# Reading an antibody interface, one substitution at a time

Target, DUF5615 domain-containing protein from Bacteria division WOR-3: MKINIGYLEGTDPLILSRCAALGINTIPLSNGWDNHGKYIGLLSKTDNVSLVIAYLHKLIAPPEMETKPGDFLNACKIHRIPVLVICHEKMIAQAKKKLSGVKAKLYWVTPATFFDTVMKILKMK

Starting design, heavy chain then light chain, each numbered sequentially: VH: DVKLVESGGGLVKLGGSLKLSCAASGFTLNHHKMSWVRQTPEKRLELVAVILPLGVGIYYPDTVKGRFTISRDNAQNTLYLQMSSLKSEDTALYYCARQEYYGGKMYDYWGQGTTLTVSS VL: DVVMTQTPLSLPVSLGDQASISCRSSQSLLGDDGENYLHWYLQKPGQSPKLLIYKASNRASGVPDRFSGSGSGTDFTLKISRVEAEDLGVYFCSQNKYGRRTFGGGTKLEIK

Co-folded model of the target and the binder:
């Protein structure tokens, strides 16, 4: 059974390449503002997504739009899909504040810790 | 079959108000990003409003912000555009559109449009 | 906003001619998925716009193979290898990489 990871727009192509080398499918998702893929708020069990990855700035709506990060990630909460939030170490405290209303399971990673965390969550060797 | 049918256009005086409707069939309106796009008399196409799936986000360009309101009625599967403080530059043919990209496919559906004319 | 510039504004042709229409964007339309978020539409007289080419080079369902799209980043071209009467109308390019979808000004394909 193939493992599927959802990713938002702007994800480093090297991250996507490394996932592919491990036999992990990567599925583009949209935060609603772009047209990158399926809107993340419409994820369901049938999409078979085990994990979502995103840079912090893709989880924050453009200032022109009235939407909260919890609105984007409610489906991830409901279907128990963990979200890896990629940001620099210095920004983690501020990021946690910006996402404080989110009820989905969040993992905080840097580019350096990203793959170790992916392997841990997916229980891969 | 996917269909979008706009209605409610007409002749309105400067500063007036009008509400457009877009009846959708063949899909669940609430599950899609929907837009109003207008075509000016000069034939230019302009985005007027966007509503995200589940109604969680709305966007307006500065030209209409504060004057136009996009909304939907999920029970009737109908999209609306409430327009107020109308200006002559709002004269156009207004389209309801579902223009989305999912899983490698482009879903591109337009209605026939409904005309708004703003007179002085 | 992303400015889309089409040339020419009017393109007179004889039936059977090859036609070429250019679209240039003020910002790159190449996404991180390797796709160009540039689309071509044809609006025949009295009709709404209809999709011809999506993501720069993919023909929409039912579009004849005499239509082809090419280009990447900021420069894109639509070509019609042999113009037929049903191809006449106004061609628009549009981008949707950025949430503020914008359109080119249109190119009218018309008989000489």
């Amino acid at each position: 059974m193939k493992i599927n990871i959802g990713y938002l727009e702007g994800t480093d192509p090297l991250i996507l390449s490394r996932c592919a080398a491990l036999g992990i499918n990567t599925i583009p998702l949209s935060n609603g503002w772009d047209n990158h893929g399926k809107y993340i708020g419409l994820l369901s069990k049938t999409d078979n997504v085990s994990l979502v990855i995103a840079y912090l700035h893709k989880l924050i709506a453009p200032p022109e739009m009235e939407t909260k990060p919890g609105d984007f990630l409610n489906a991830c909460k409901i279907h128990r899909i963990p979200v890896l939030v990629i940001c620099h170490e210095k920004m983690i405290a501020q990021a946690k504040k910006k996402l404080s209303g989110v009820k989905a399971k969040l993992y905080w990673v840097t580019p350096a810790t990203f793959f170790d965390t992916v392997m841990k969550i997916l229980k891969m060797k | 079959d996917v269909k979008l049918v706009e209605s409610g256009g007409g002749l309105v005086k400067l500063g007036g108000s009008l509400k457009l409707s877009c009846a959708a069939s063949g899909f669940t309106l609430n599950h899609h990003k929907m837009s109003w796009v207008r075509q000016t008399p000069e034939k230019r196409l302009e985005l007027v409003a966007v509503i995200l799936p589940l109604g969680v986000g709305i966007y307006y360009p500065d030209t209409v912000k504060g004057r136009f309101t996009i909304s939907r009625d999920n029970a009737q599967n109908t999209l609306y555009l409430q327009m107020s403080s109308l200006k002559s530059e709002d004269t156009a043919l207004y389209y309801c559109a579902r223009q989305e990209y999912y899983g490698g496919k482009m879903y591109d559906y337009w209605g026939q449009g409904t005309t708004l004319t703003v007179s002085s | 906003d992303v400015v889309m510039t089409q040339t020419p504004l009017s393109l007179p042709v004889s039936l059977g001619d090859q036609a070429s229409i250019s679209c240039r964007s003020s910002q790159s339309l190449l996404g991180d998925d390797g796709e160009n978020y540039l689309h071509w539409y044809l609006q025949k007289p009295g009709q709404s716009p209809k999709l011809l080419i999506y993501k720069a080079s993919n023909r929409a369902s039912g579009v004849p193979d005499r239509f082809s799209g090419s280009g990447s980043g900021t420069d894109f071209t639509l070509k019609i290898s042999r113009v037929e009467a049903e191809d006449l109308g106004v061609y628009f390019c549009s981008q949707n990489k950025y949430g503020r979808r914008t359109f080119g000004g249109g190119t009218k394909l018309e008989i000489k």

Every structure and every outcome below is computed; nothing has been measured.

## 1. Heavy-chain G104L/K105G

Q: Both residues sit in the third heavy-chain loop, CDR-H3, and neither has a steady contact with the target. What happens when G104 becomes a bulky leucine and K105 shrinks to glycine?

A: The design is predicted to bind far more weakly, so the starting design remains the template. The model cannot settle on a pose, which leaves no new contacts to read. One inference is that a large nonpolar side chain at 104 disturbs a loop that had only a hydrogen there.

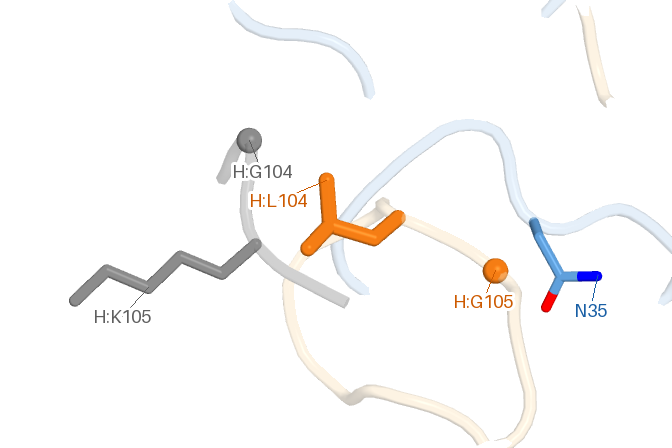
Heavy-chain K105G and G104L laid onto the earlier pose, with the old side chains gray, the new ones orange and the target's N35 blue. These views use one predicted model apiece and draw its polar contacts as dashes; the discussion ignores those that don't recur across predictions.

## 2. Heavy-chain Y102Q/K105G

Q: K105G returns, now beside Y102Q in the same loop. Y102 packs against the target's K38, while K105 still has no steady contact. Can the loop afford to lose that tyrosine?

A: This design is predicted to bind more tightly, and both substitutions enter the template. Q102 touches nothing steadily and G105 only grazes the target's N35, but their neighbors pick up work: heavy-chain Q99 hydrogen-bonds to N35, and heavy-chain Y101 packs on K38. Perhaps the smaller side chains let the loop resettle, though the two changes are not separated.

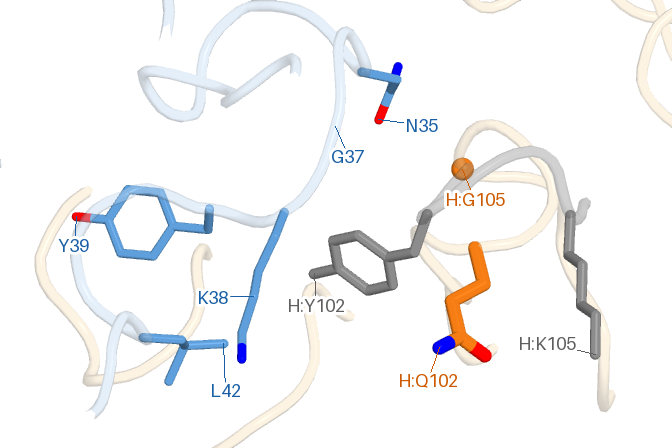
Heavy-chain Y102Q and K105G, with the target's N35, G37, K38, Y39 and L42.

## 3. Heavy-chain K33N/light-chain D33L

Q: Heavy-chain K33, in CDR-H1, uses its side chain to hydrogen-bond to the target's G32 backbone and to N35. Light-chain D33, in CDR-L1, makes slight contact with the target's Y7, P28 and H36. Will a shorter polar residue and a nonpolar one serve instead?

A: Predicted binding is far weaker, and the template is unchanged. No reliable pose emerges, so the new contacts are unknown. Asparagine may be too short to replace the lysine's reach, but the light-chain substitution could share the blame.

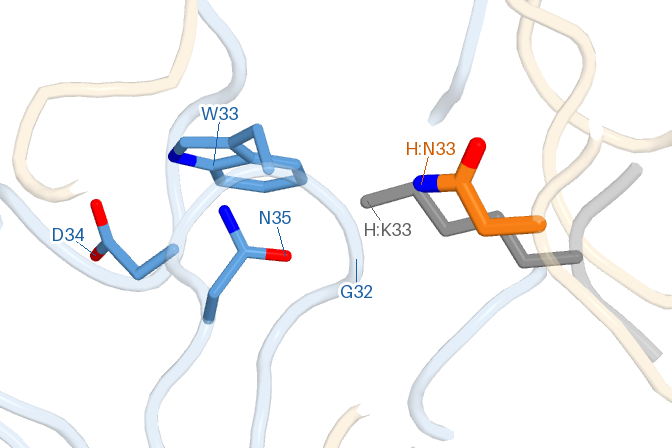
Heavy-chain K33N, with the target's G32, W33, D34 and N35.

## 4. Heavy-chain L54E/light-chain G99I

Q: In CDR-H2, heavy-chain L54 packs on the target's L42. In CDR-L3, light-chain G99 just brushes the target's W33. What if the first becomes charged and the second becomes large and nonpolar?

A: The design is predicted to bind about as tightly as the template, which therefore stays put. E54 loses its steady contact, and heavy-chain Y59 no longer packs on W33. I99, however, packs on W33 and M65 and pairs backbone to backbone with W33. Gains on one chain may be offsetting losses on the other.

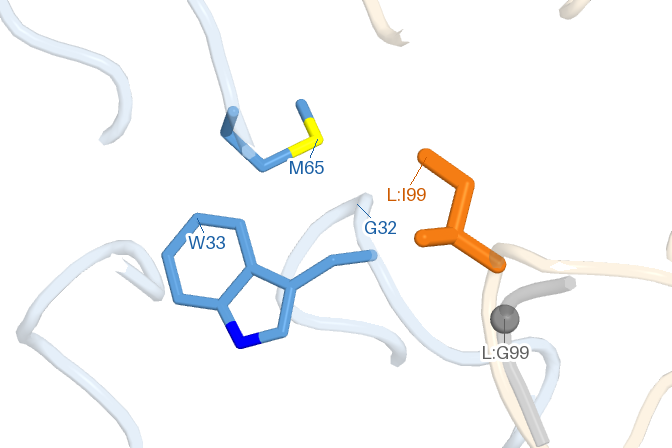
Light-chain G99I, with the target's G32, W33 and M65.

## 5. Heavy-chain I58T/light-chain Y98N

Q: Heavy-chain I58, in CDR-H2, pairs backbone to backbone with the target's E66. Light-chain Y98, in CDR-L3, has no steady contact. What might two more polar side chains add?

A: Binding is predicted to be tighter, and the template takes on both substitutions. T58 keeps the backbone pairing and adds a side-chain hydrogen bond to E66. N98 packs on the target's W33, as does the neighboring light-chain R100. A polar threonine plausibly suits a glutamate better than isoleucine does, but how much each change contributes is unresolved.

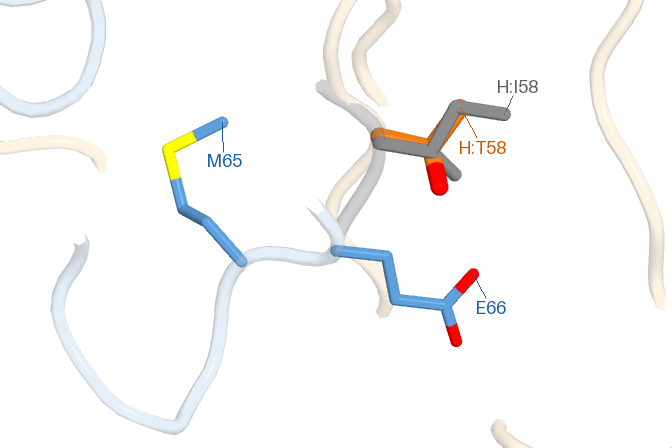
Heavy-chain I58T, with the target's M65 and E66.

## 6. Heavy-chain G104L/light-chain G99Y

Q: Heavy-chain G104 now lightly touches the target's N35, and light-chain G99 pairs with W33 through its backbone. If 104 becomes leucine again while 99 gains a large aromatic ring, which effect prevails?

A: This design is predicted to bind far more weakly; the template holds. Yet Y99 looks busy, packing on the target's W33, P62, E64 and M65 and hydrogen-bonding to E64. L104 has no steady contact, and heavy-chain Y101 shifts its packing from G37 to L42. As in the first design, bulk at 104 is a reasonable suspect, but not a proven one.

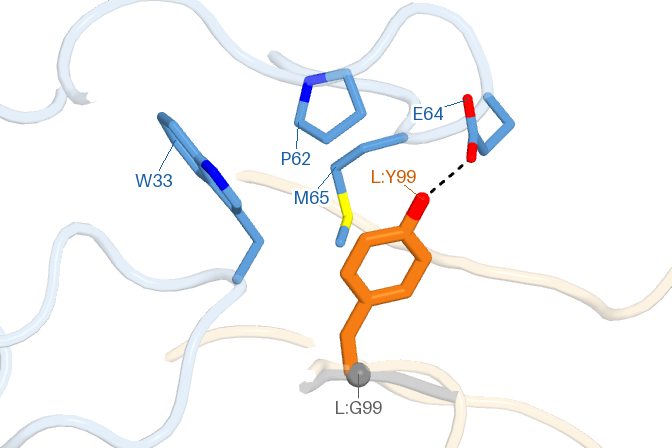
Light-chain G99Y, with the target's W33, P62, E64 and M65.

## 7. Heavy-chain G57Y/G105L

Q: Heavy-chain G57, in CDR-H2, lightly touches the target's E66 and T67, and G105, in CDR-H3, does the same to N35. Is there room for larger side chains at these two places?

A: The prediction is far weaker binding, with no dependable pose, and the template does not change. Since both glycines already lie against the target, crowding is a likely explanation, though the pair cannot say which residue matters more.

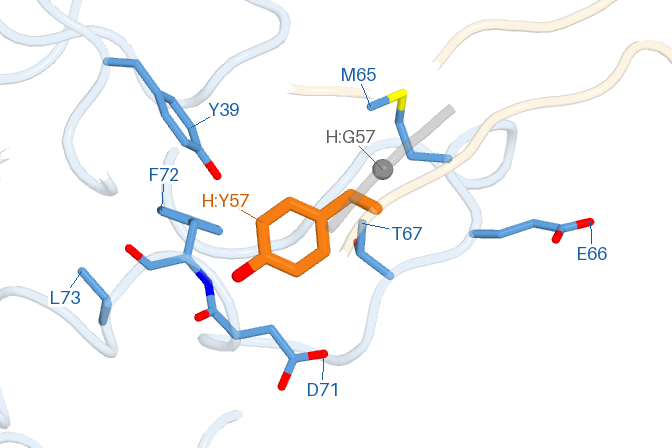
Heavy-chain G57Y, with the target's Y39, M65, E66, T67, D71, F72 and L73.

## 8. Heavy-chain Y101T/light-chain D33N

Q: Heavy-chain Y101, in CDR-H3, packs on the target's G37 and K38. Light-chain D33 barely meets Y7 and H36. What follows from trimming the tyrosine while removing the aspartate's charge?

A: The design is predicted to bind more weakly, and the template is kept. T101 only grazes K38. N33, by contrast, packs on H36 and hydrogen-bonds to its backbone. Threonine has no aromatic ring to cover G37 and K38, which may outweigh the light-chain gain.

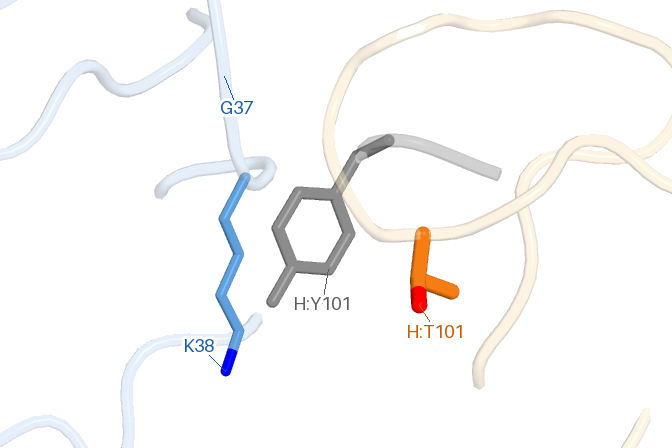
Heavy-chain Y101T, with the target's G37 and K38.

## 9. Heavy-chain P53K/G105I

Q: Heavy-chain P53, in CDR-H2, packs on the target's Y39 and L42, while G105 lightly touches N35. Would a long charged side chain and a branched nonpolar one do as well?

A: Far weaker binding is predicted, and the template stands. The pose is too uncertain to show what K53 or I105 touches. A charged lysine is probably a poorer match than proline for a leucine and an aromatic ring, but I105 may contribute too.

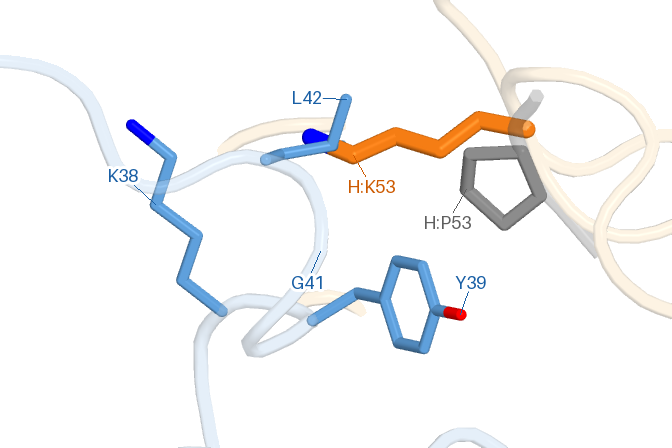
Heavy-chain P53K laid onto the earlier pose, with the target's K38, Y39, G41 and L42.

## 10. Heavy-chain V56H/light-chain G99Y

Q: Heavy-chain V56, in CDR-H2, packs on the target's Y39 and D71. Light-chain G99 again offers only its backbone pairing with W33. Y99 returns, this time with histidine at 56. Does the new company matter?

A: This design is predicted to bind more tightly, and both substitutions join the template. H56 keeps the packing, adds a hydrogen bond to Y39 and makes a backbone one to T67. Y99 recovers its packing on W33, P62, E64 and M65 and its hydrogen bond to E64. Some contacts disappear, including those of heavy-chain Y59 and light-chain N98 with W33. Two rings that can also hydrogen-bond seem to suit this mixed surface, with credit shared between them.

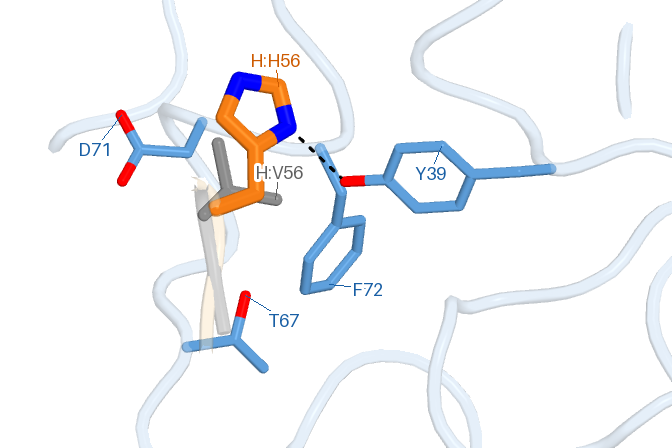
Heavy-chain V56H, with the target's Y39, T67, D71 and F72.

## 11. Heavy-chain K33V/G104S

Q: Heavy-chain K33 reaches the backbones of the target's G32 and D34 and also hydrogen-bonds to N35. G104 lightly touches N35. Can valine and serine stand in for them?

A: The design is predicted to bind more weakly, so the template is retained. Neither new residue has a steady contact. H56 and Y101 on the heavy chain gain hydrogen bonds, to the D71 backbone and to K38, without rescuing the result. Valine's side chain cannot hydrogen-bond, a likely cost here, although S104 may add to it.

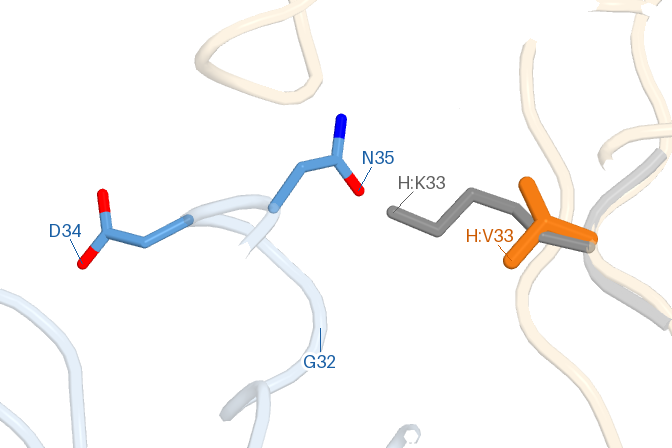
Heavy-chain K33V, with the target's G32, D34 and N35.

## 12. Heavy-chain Y59H/G104R

Q: Heavy-chain Y59, at the end of CDR-H2, packs on the target's E64 and M65, and G104 still brushes N35. What do a smaller ring and a long charged side chain do?

A: Weaker binding is predicted, leaving the template intact. H59 still packs on M65 but loses E64, R104 finds no steady partner, and Y101 trades G37 for L42. The smaller ring may cover less of the target, though arginine at 104 is an equally open explanation.

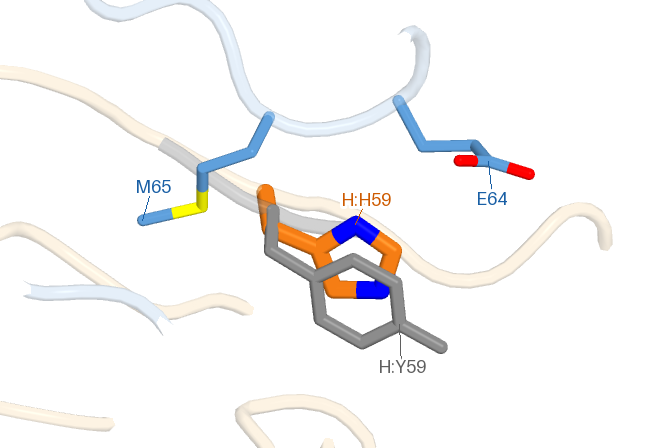
Heavy-chain Y59H, with the target's E64 and M65.

## 13. Heavy-chain G104D/light-chain D33E

Q: Heavy-chain G104 and light-chain D33 each make only slight contact, with the target's N35 and H36 respectively. Might acidic side chains at both positions gain a firmer hold?

A: The design is predicted to bind more weakly, and the template carries on. E33 does hydrogen-bond to H36 and pack on it, while D104 still only skims N35. Heavy-chain Y101 stops packing on G37, but the contacts do not clearly explain the outcome.

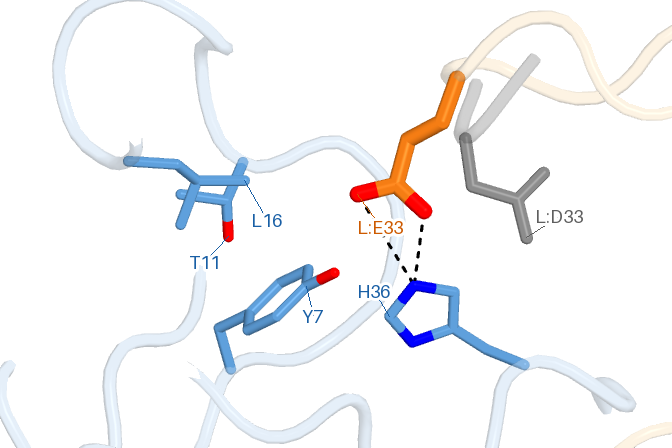
Light-chain D33E, the old binder laid onto the new pose, with the target's Y7, T11, L16 and H36.

## 14. Heavy-chain G57D/light-chain Y99K

Q: Heavy-chain G57 lightly touches the target's E66 and T67. Light-chain Y99 packs on W33, P62, E64 and M65 and hydrogen-bonds to E64. Could a new charge on each chain improve on that?

A: Binding is predicted to be far weaker, and the template remains. On paper the new contacts look good: D57 hydrogen-bonds to T67, and K99 forms a salt bridge with E64. But K99 no longer packs on P62 or M65, and H56 loses its contacts with Y39 and T67. Attractive charge may not repay the lost packing.

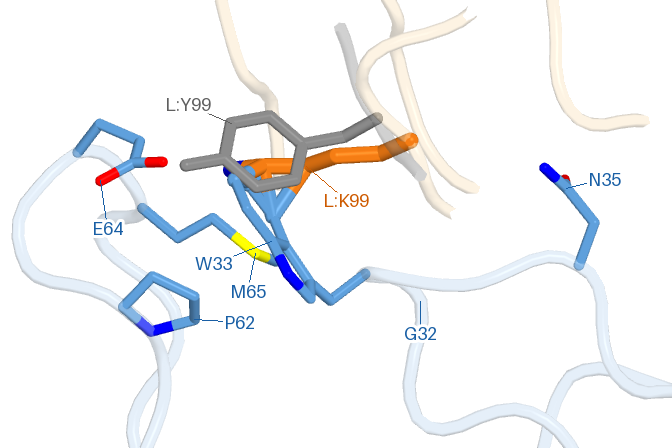
Light-chain Y99K, with the target's G32, W33, N35, P62, E64 and M65.

## 15. Light-chain D32K/Y99M

Q: Light-chain D32, in CDR-L1, hydrogen-bonds to the target's G10 backbone but sits near E9, a like charge. Y99 keeps its broad packing and its bond to E64. What if lysine removes the repulsion and methionine replaces the ring?

A: The design is predicted to bind about as tightly as the template, which is not replaced. K32 barely meets E9 and G10; M99 still packs on W33 and M65 but loses P62 and E64. Relief from like charge may be balancing the lost contacts.

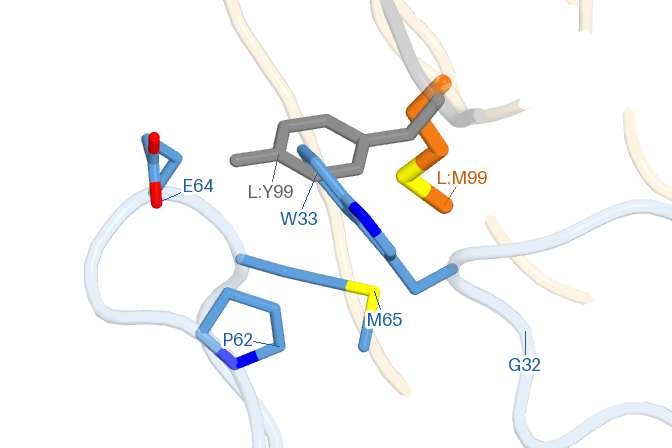
Light-chain Y99M, with the target's G32, W33, P62, E64 and M65.

## What this target wants from a binder

The best design overall is the template from design 10, with heavy-chain V56H/I58T/Y102Q/K105G and light-chain Y98N/G99Y. It is predicted to bind far more tightly than the starting design.

Final design, heavy chain then light chain: VH: DVKLVESGGGLVKLGGSLKLSCAASGFTLNHHKMSWVRQTPEKRLELVAVILPLGHGTYYPDTVKGRFTISRDNAQNTLYLQMSSLKSEDTALYYCARQEYQGGGMYDYWGQGTTLTVSS VL: DVVMTQTPLSLPVSLGDQASISCRSSQSLLGDDGENYLHWYLQKPGQSPKLLIYKASNRASGVPDRFSGSGSGTDFTLKISRVEAEDLGVYFCSQNKNYRRTFGGGTKLEIK

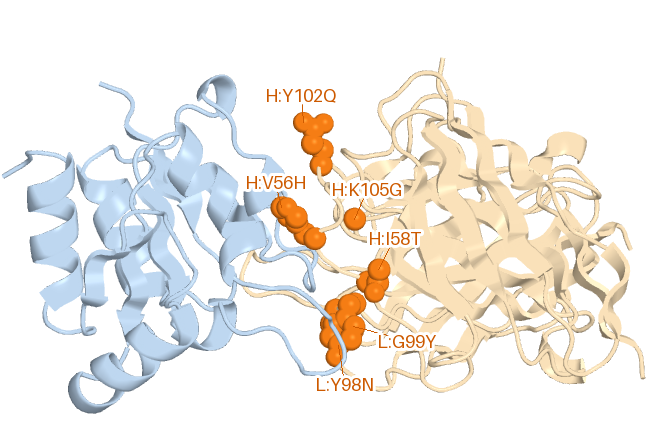
The whole final complex, target pale blue and binder pale orange, with the side chains that differ from the start as orange spheres.

Q: Which positions carry the interface, and what does each need?

A: On the heavy chain, the predictions favor keeping K33, whose long polar side chain reaches the target's G32, D34 and N35; both replacements appear in weaker designs. They favor compact, nonpolar P53 against Y39 and L42, and aromatic Y59 and Y101 over E64, M65, G37 and K38. Histidine at 56 and threonine at 58 suit their polar neighbors, though each arrived with a partner. L54 packs on L42, yet losing that contact is not clearly costly.

On the light chain, position 99 favors a sizeable side chain over W33 and M65. Tyrosine does this in the best design, and isoleucine and methionine appear in designs that hold level. R100, never varied, forms a salt bridge with E64.

Q: What should be avoided?

A: The predictions advise against filling heavy-chain G104, G57 or G105: every design that does so is predicted to be weaker, though always with a second substitution present. Changes at light-chain D33 also appear only in weaker designs, with the same doubt. Finally, a new hydrogen bond or salt bridge is not enough by itself if broad packing is lost elsewhere.